Nanobody mutations against a DUF1508 domain-containing protein

The target was a DUF1508 domain-containing protein from Gammaproteobacteria.

Target sequence: MSRFELNKSDDGKFNFSLKGDNGETLLVNSKPYFSKGSAMSDISSIRNNCEYEDRYERKEANGKYFFNLQAANHAVLGVSEEYPNEQMLEDAIALAKSQGTTGDIQASA

Starting nanobody, numbered sequentially along the chain: QVQLQESGGGLVQAGGSLRLSCAASGSISGILWMGWYRQAPGKQREFVAISADGDIQLAGSVKGRFTISRDNAKNTVYLQMNSLEPEDTAVYYCNVWYYGKSYWGQGTQVTVSA

Backbone model:
Amino acid sequence: MSRFELNKSDDGKFNFSLKGDNGETLLVNSKPYFSKGSAMSDISSIRNNCEYEDRYERKEANGKYFFNLQAANHAVLGVSEEYPNEQMLEDAIALAKSQGTTGDIQASA
Amino acid sequence: QVQLQESGGGLVQAGGSLRLSCAASGSISGILWMGWYRQAPGKQREFVAISADGDIQLAGSVKGRFTISRDNAKNTVYLQMNSLEPEDTAVYYCNVWYYGKSYWGQGTQVTVSA
Repeated sequence: MSRFELNKSDDGKFNFSLKGDNGETLLVNSKPYFSKGSAMSDISSIRNNCEYEDRYERKEANGKYFFNLQAANHAVLGVSEEYPNEQMLEDAIALAKSQGTTGDIQASA
Repeated sequence: QVQLQESGGGLVQAGGSLRLSCAASGSISGILWMGWYRQAPGKQREFVAISADGDIQLAGSVKGRFTISRDNAKNTVYLQMNSLEPEDTAVYYCNVWYYGKSYWGQGTQVTVSA
């Protein structure tokens, strides 16, 4: 089952990841969170935005491919891992669209 | 990998000013969140300020006295510390957050004498 994982790190910041059905990391936070509530709010926004093609900004750097997921107002909600080619990038986007609506959150903080 | 180089600490009288700087280098393809924490003797490390992509956050205890700024072309963050008080005495650590990882400088001593 896909899920969000939310953790507090030693620097006092909160981080999340979206884990796909096979345990692959599909999204991580693109900014540090200083409260659990702000991280949870952006997780909720991901659920509401991840199904829509126009919320994905495709990027390339250093021969690697990745994407940003954005809200309708262009606020960045999350960022992917780096992929070696465009096909893997598109496959990851398809998984984020289908699996990012999960209501499951595993929080360790 | 991100590497940090800090500078700018020292001894200053109460009411004085100091400016800290921290430059990040390495394989950087995304947005860095750069800022400062401090640790006074016998206390836990505490947040001071952070900046990235136009966003700025400052700890309430330093608002109005400290300013954070960046030179994005050099991946360098600056902390301007004005109206310094003895309570600001601490080791100041540069902190860089890059996609879930924090990187720390070695620290620079700031001492504010009464």

Nothing was tested at the bench; all structures and effects on binding are model predictions.

The first design put S29K (CDR1), Q57V (CDR2), W97E and S102K (both CDR3) into the starting nanobody, which had no reliable pose and so no contacts to assign. The model reported impaired binding. The variant had no reliable pose either, leaving the drop unexplained.

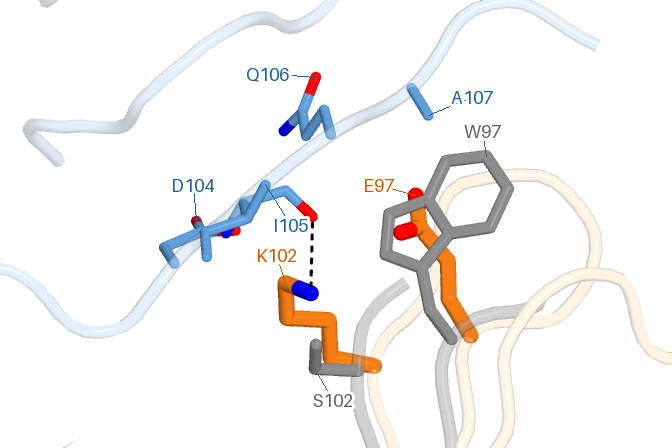
W97E and S102K near target D104 to A107, with the old binder overlaid on the new pose (old side chains gray, new ones orange, target residues blue). In every panel, a dashed line is a polar contact in that particular model; the text follows the consensus of the predictions, so the two can differ.

The next design changed CDR3 alone, with W97P, Y99L, G100K and S102T. Swapping these in was predicted to make a weaker binder, again without a trustworthy pose.

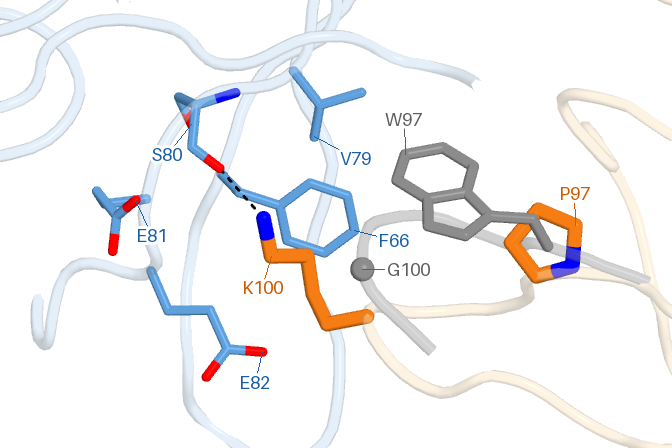
W97P and G100K near target F66 and V79 to E82, with the old binder overlaid.

W97L and Y98L replaced neighboring CDR3 aromatics with leucines. This was likely a setback, with no dependable contacts to say why.

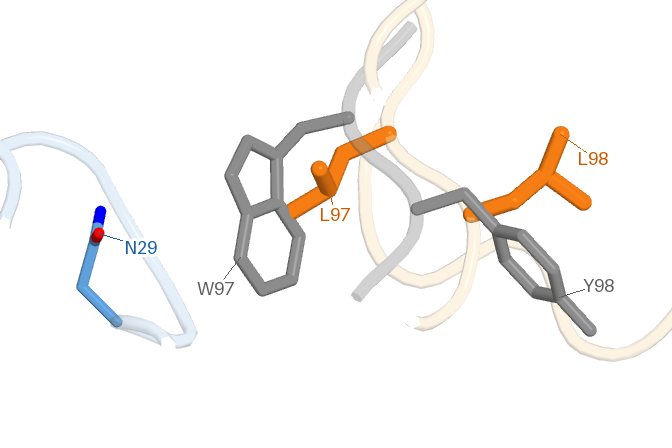
W97L and Y98L near target N29, with the old binder overlaid.

S29Q, G100R and S102L enlarged small loop residues of the starting nanobody. Modelled binding fell, and the pose stayed uncertain.

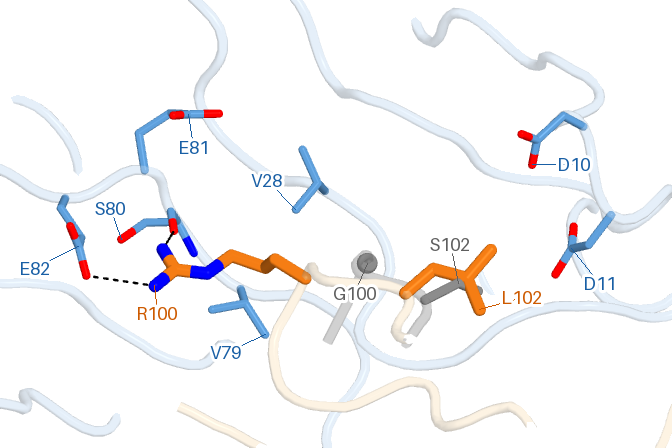
G100R and S102L near target D11, V28 and E82, with the old binder overlaid.

N95Q and S102T each added one carbon to a polar CDR3 side chain. The pair was expected to weaken binding. With no firm pose to interpret, the start remained the best design so far.

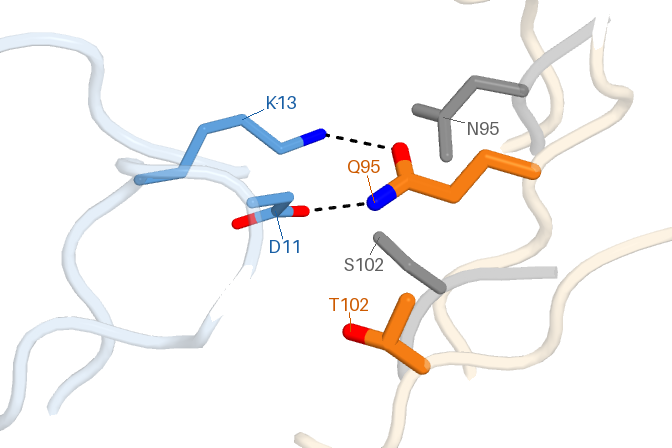
N95Q and S102T near target D11 and K13.

Y99R, G100A and S102D put opposite charges into CDR3. This was likely an improvement, and it became the best design so far. A credible pose appeared: R99 hydrogen bonded to the backbone of target S80 and lay against E82, while A100 grazed target V28 and N29. D102 formed a salt bridge with target K13 but sat near the like-charged D11. Arginine plausibly suited the acidic loop around target E82, though no mutation was tested alone.

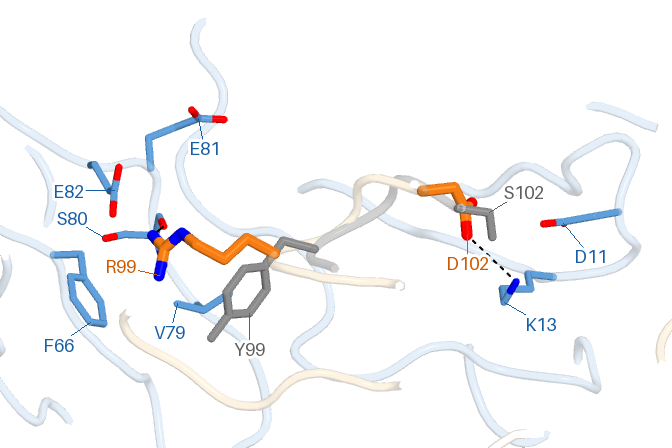
Y99R and S102D near target D11, K13, S80 and E82.

On that background, S29Y, R99W, A100F and D102Y introduced aromatics. Binder S29 had been brushing target A61 and N62, and the others held the contacts just described. The model reported severely impaired binding. The pose became unreliable, perhaps because rings crowded the site and replaced useful charges.

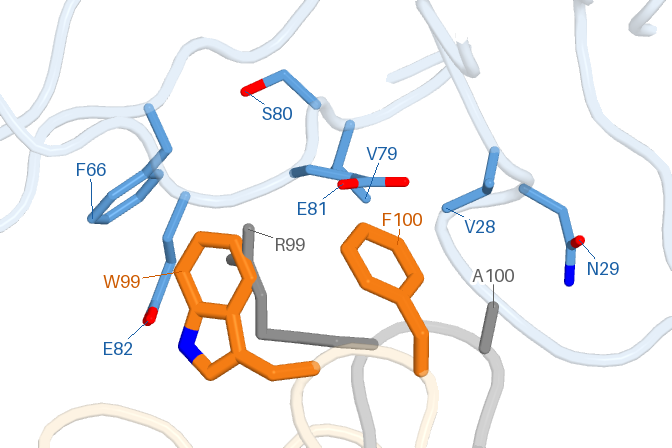
R99W and A100F near target V28, N29 and E82.

I50T, N95D, R99F and D102E came next. I50 had rested on target F34, N95 and D102 had engaged target K13, and R99 had held target S80 and E82. The swap was predicted to leave a much weaker binder, with no clear pose. Losing both hydrophobic packing and the arginine may have contributed.

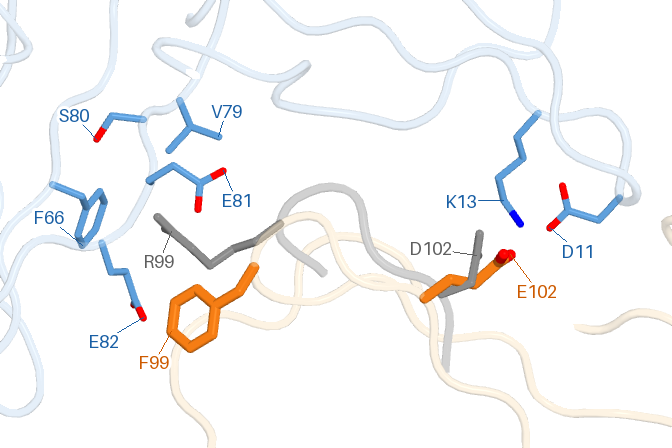
R99F and D102E near target D11, K13 and E82, with the variant overlaid on the earlier pose.

R99Y, A100L and K101P altered the residues beside target S80, E82 and V28, plus a lysine with no steady contact. This was likely a major setback. No convincing pose survived; besides the missing arginine, proline might have constrained the loop awkwardly.

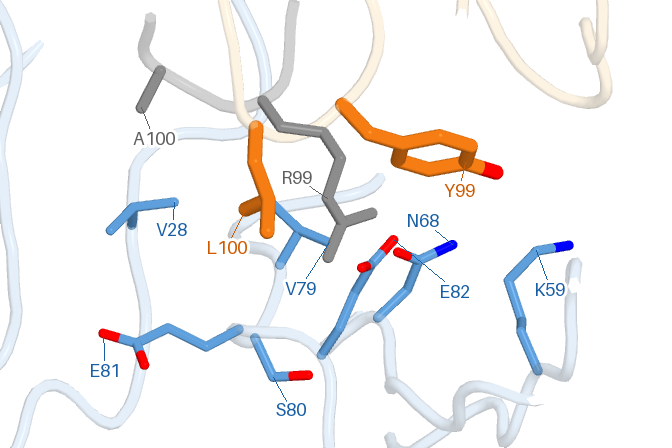
R99Y and A100L near target V28, S80 and E82.

S27D changed a CDR1 residue with no stable contact, and R99K changed the partner of target S80 and E82. Computed binding declined, and the pose was uncertain. Lysine keeps the charge but lacks arginine's flat, multi-donor head, which may have mattered, although S27D could also have been responsible.

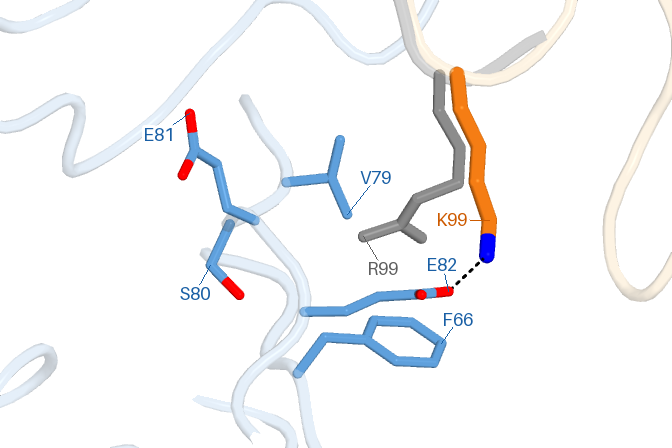
R99K near target F66, S80 and E82.

S29N, N95I and W97S followed. S29 had skimmed target A61 and N62, and N95 had hydrogen bonded to target K13. W97 had lain across target K13 and N29 to P32 and hydrogen bonded to N15. The result was expected to bind far more weakly. The pose dissolved, plausibly because serine covered little of that surface and isoleucine could not accept the lysine's hydrogen bond.

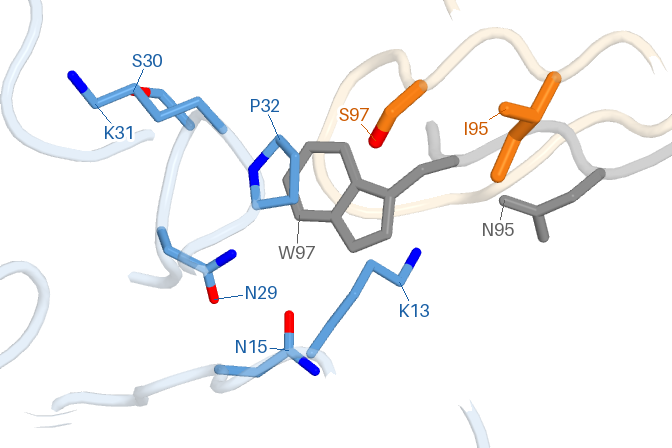
W97S and N95I near target K13, N15 and P32.

In CDR2, A52G changed a residue with no steady contact, and Q57I changed one resting on target F34. This was likely an improvement, and both were carried forward. G52 still had no steady contact, while I57 packed against target F34. A hydrophobic side chain probably suited that ring better, though the glycine may have contributed.

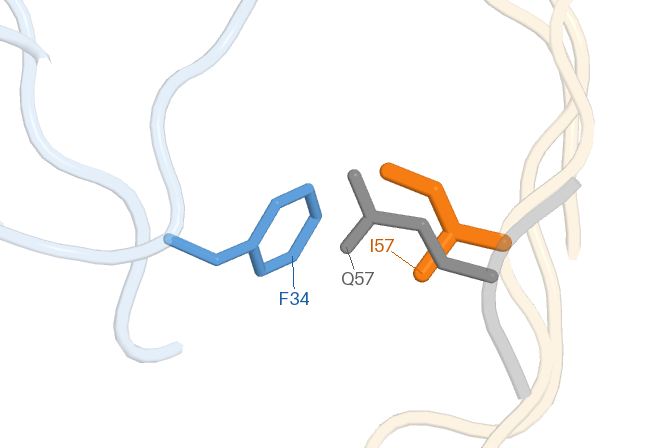
Q57I beside target F34.

In this new best design so far, S29 hydrogen bonded to target E82, I50 touched target F34, A100 packed against target V28 and D102 paired with target K13. With S29T, I50L, A100V and D102G, the model reported greatly impaired binding. No reliable pose remained to show whether the altered shapes or the lost salt bridge mattered.

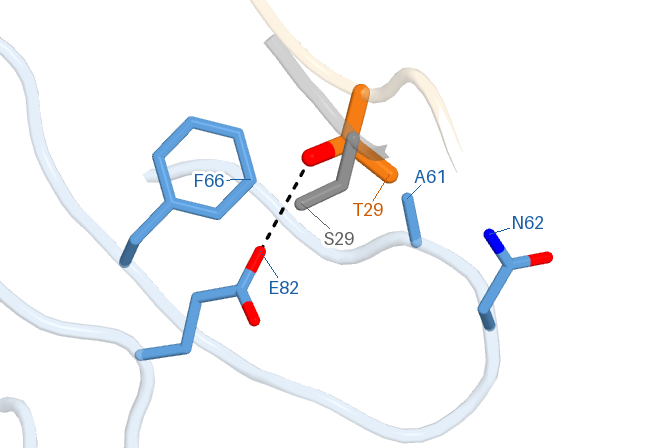
S29T near target A61, N62, F66 and E82.

S29L and R99Y replaced the hydrogen bond donors to target E82 and the S80 backbone. They were predicted to make a weaker binder. The pose held, with L29 against target A61, Y99 against target F66 and framework Y37 newly against target K13. That packing apparently did not repay the lost hydrogen bonds.

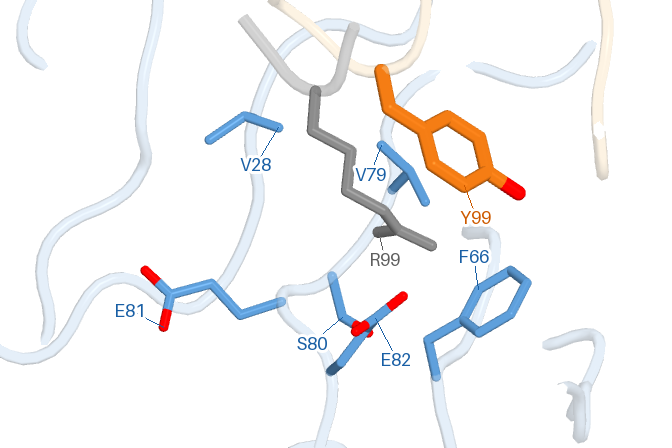
R99Y near target F66, S80 and E82.

I57D, R99W, A100L and K101P changed the partners of target F34, S80, E82 and V28, along with the uninvolved lysine. This was likely a large setback. The pose was unreliable, and aspartate beside a phenyl ring was one plausible liability among several.

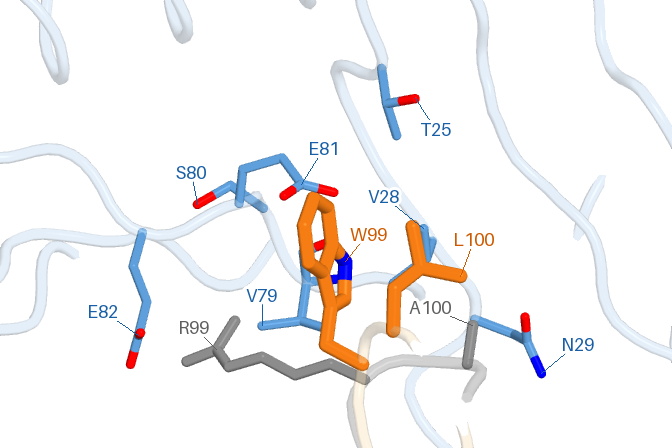
R99W and A100L near target V28 and E82, with the variant overlaid on the earlier pose.

Y98F, R99K and D102R came next. Y98 had only grazed target E82, R99 had held target S80 and E82, and D102 had paired with target K13. Modelled binding dropped sharply, leaving no firm pose. R102 might have been repelled by target K13, and lysine again stood in for R99.

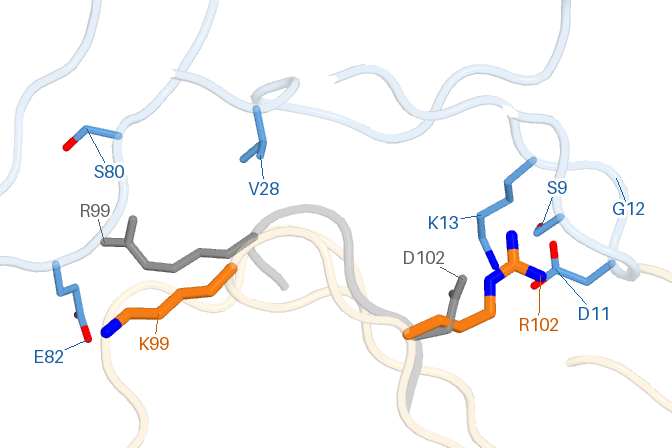
R99K and D102R near target D11, K13 and E82, with the variant overlaid on the earlier pose.

I57D, N95E, W97R and D102E put charged replacements at the positions touching target F34, K13 and the N29 to P32 loop. They were expected to leave a far weaker binder. The pose could not be trusted, perhaps because charges had replaced the hydrophobic packing of I57 and W97.

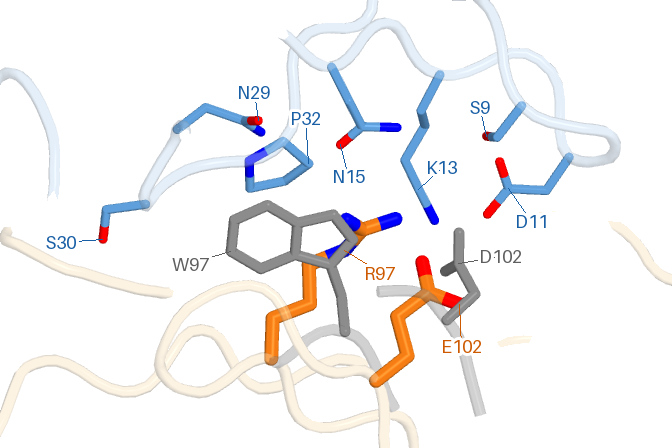
W97R and D102E near target D11, K13, N15 and P32.

W97L, A100L and D102Q changed the tryptophan spanning target K13, N15 and N29 to P32, the alanine on target V28, and the aspartate by target D11 and K13. This was likely a setback. L97 kept only target K31 and P32, L100 packed against target N15 and V28, and Q102 hydrogen bonded to target S9, D11 and K13. Binder I31, W33 and Y37 also gained contacts with target V76, S30 and K13, respectively, so the contacts did not readily explain the decline.

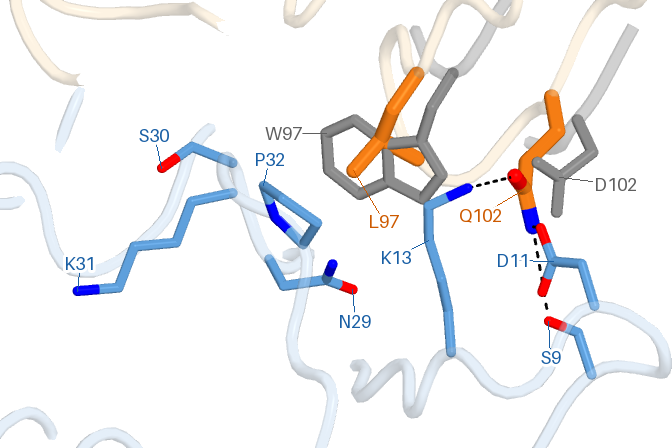
W97L and D102Q near target S9, D11, K13 and P32.

L58Y, W97L, A100G and D102S were then tried on the same background. L58 had no steady contact, W97 spanned target K13, N15 and the N29 to P32 loop, A100 touched target V28, and D102 sat by target D11 and K13. The model reported greatly improved binding, and all four were kept. L97 packed against target K31 and P32, G100 made a backbone-to-backbone hydrogen bond with target N29, and S102 hydrogen bonded to target D11. Y58 had no steady contact. Binder S29 gained target F66 and binder I31 gained target S30 and V76, while I50 left target F34. Glycine may have let the backbones meet, and serine probably relieved repulsion from target D11. W97L had also appeared in losing designs, so it could not be credited alone.

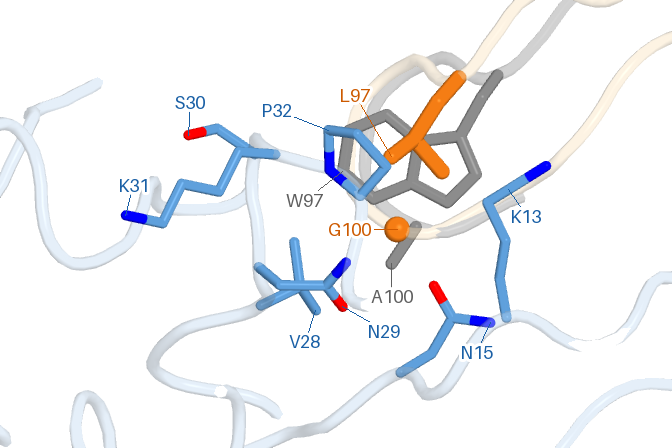
W97L and A100G near target V28, N29, K31 and P32.

That design was the best overall, with a confident pose and far better predicted binding than the start. Positions 100 and 102 had reverted, leaving A52G, Q57I, L58Y, W97L and Y99R.

Final sequence: QVQLQESGGGLVQAGGSLRLSCAASGSISGILWMGWYRQAPGKQREFVAISGDGDIIYAGSVKGRFTISRDNAKNTVYLQMNSLEPEDTAVYYCNVLYRGKSYWGQGTQVTVSA

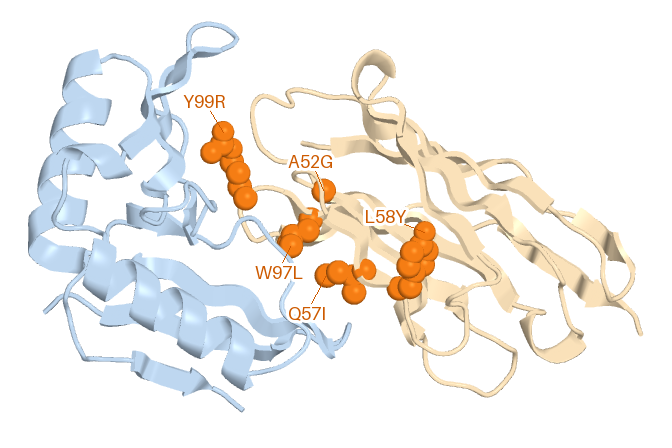
The final complex, with the target pale blue, the binder pale orange and side chains differing from the start as orange spheres.

The predictions favored a binder with arginine at 99, bonding to the backbone of target S80, forming a salt bridge with E82 and packing on F66, supported by serine at 29. They favored hydrophobic cover for target K31 and P32 from binder W33 and L97, with I50 also on P32, and for target F34 from binder F47 and I57. Binder I31 covered target S30 and V76. Around target D11 and K13, the preferred partners were neutral and polar: binder Y37, N95 and S102, with W104 packing on D11. Glycine at 100 met the backbone of target N29.

The predictions argued against replacing R99 (even with lysine) or N95, against bulk at 100, aspartate at 57, and charged or very small residues at 97. Since the mutations always came in groups, these preferences are inferences from combinations.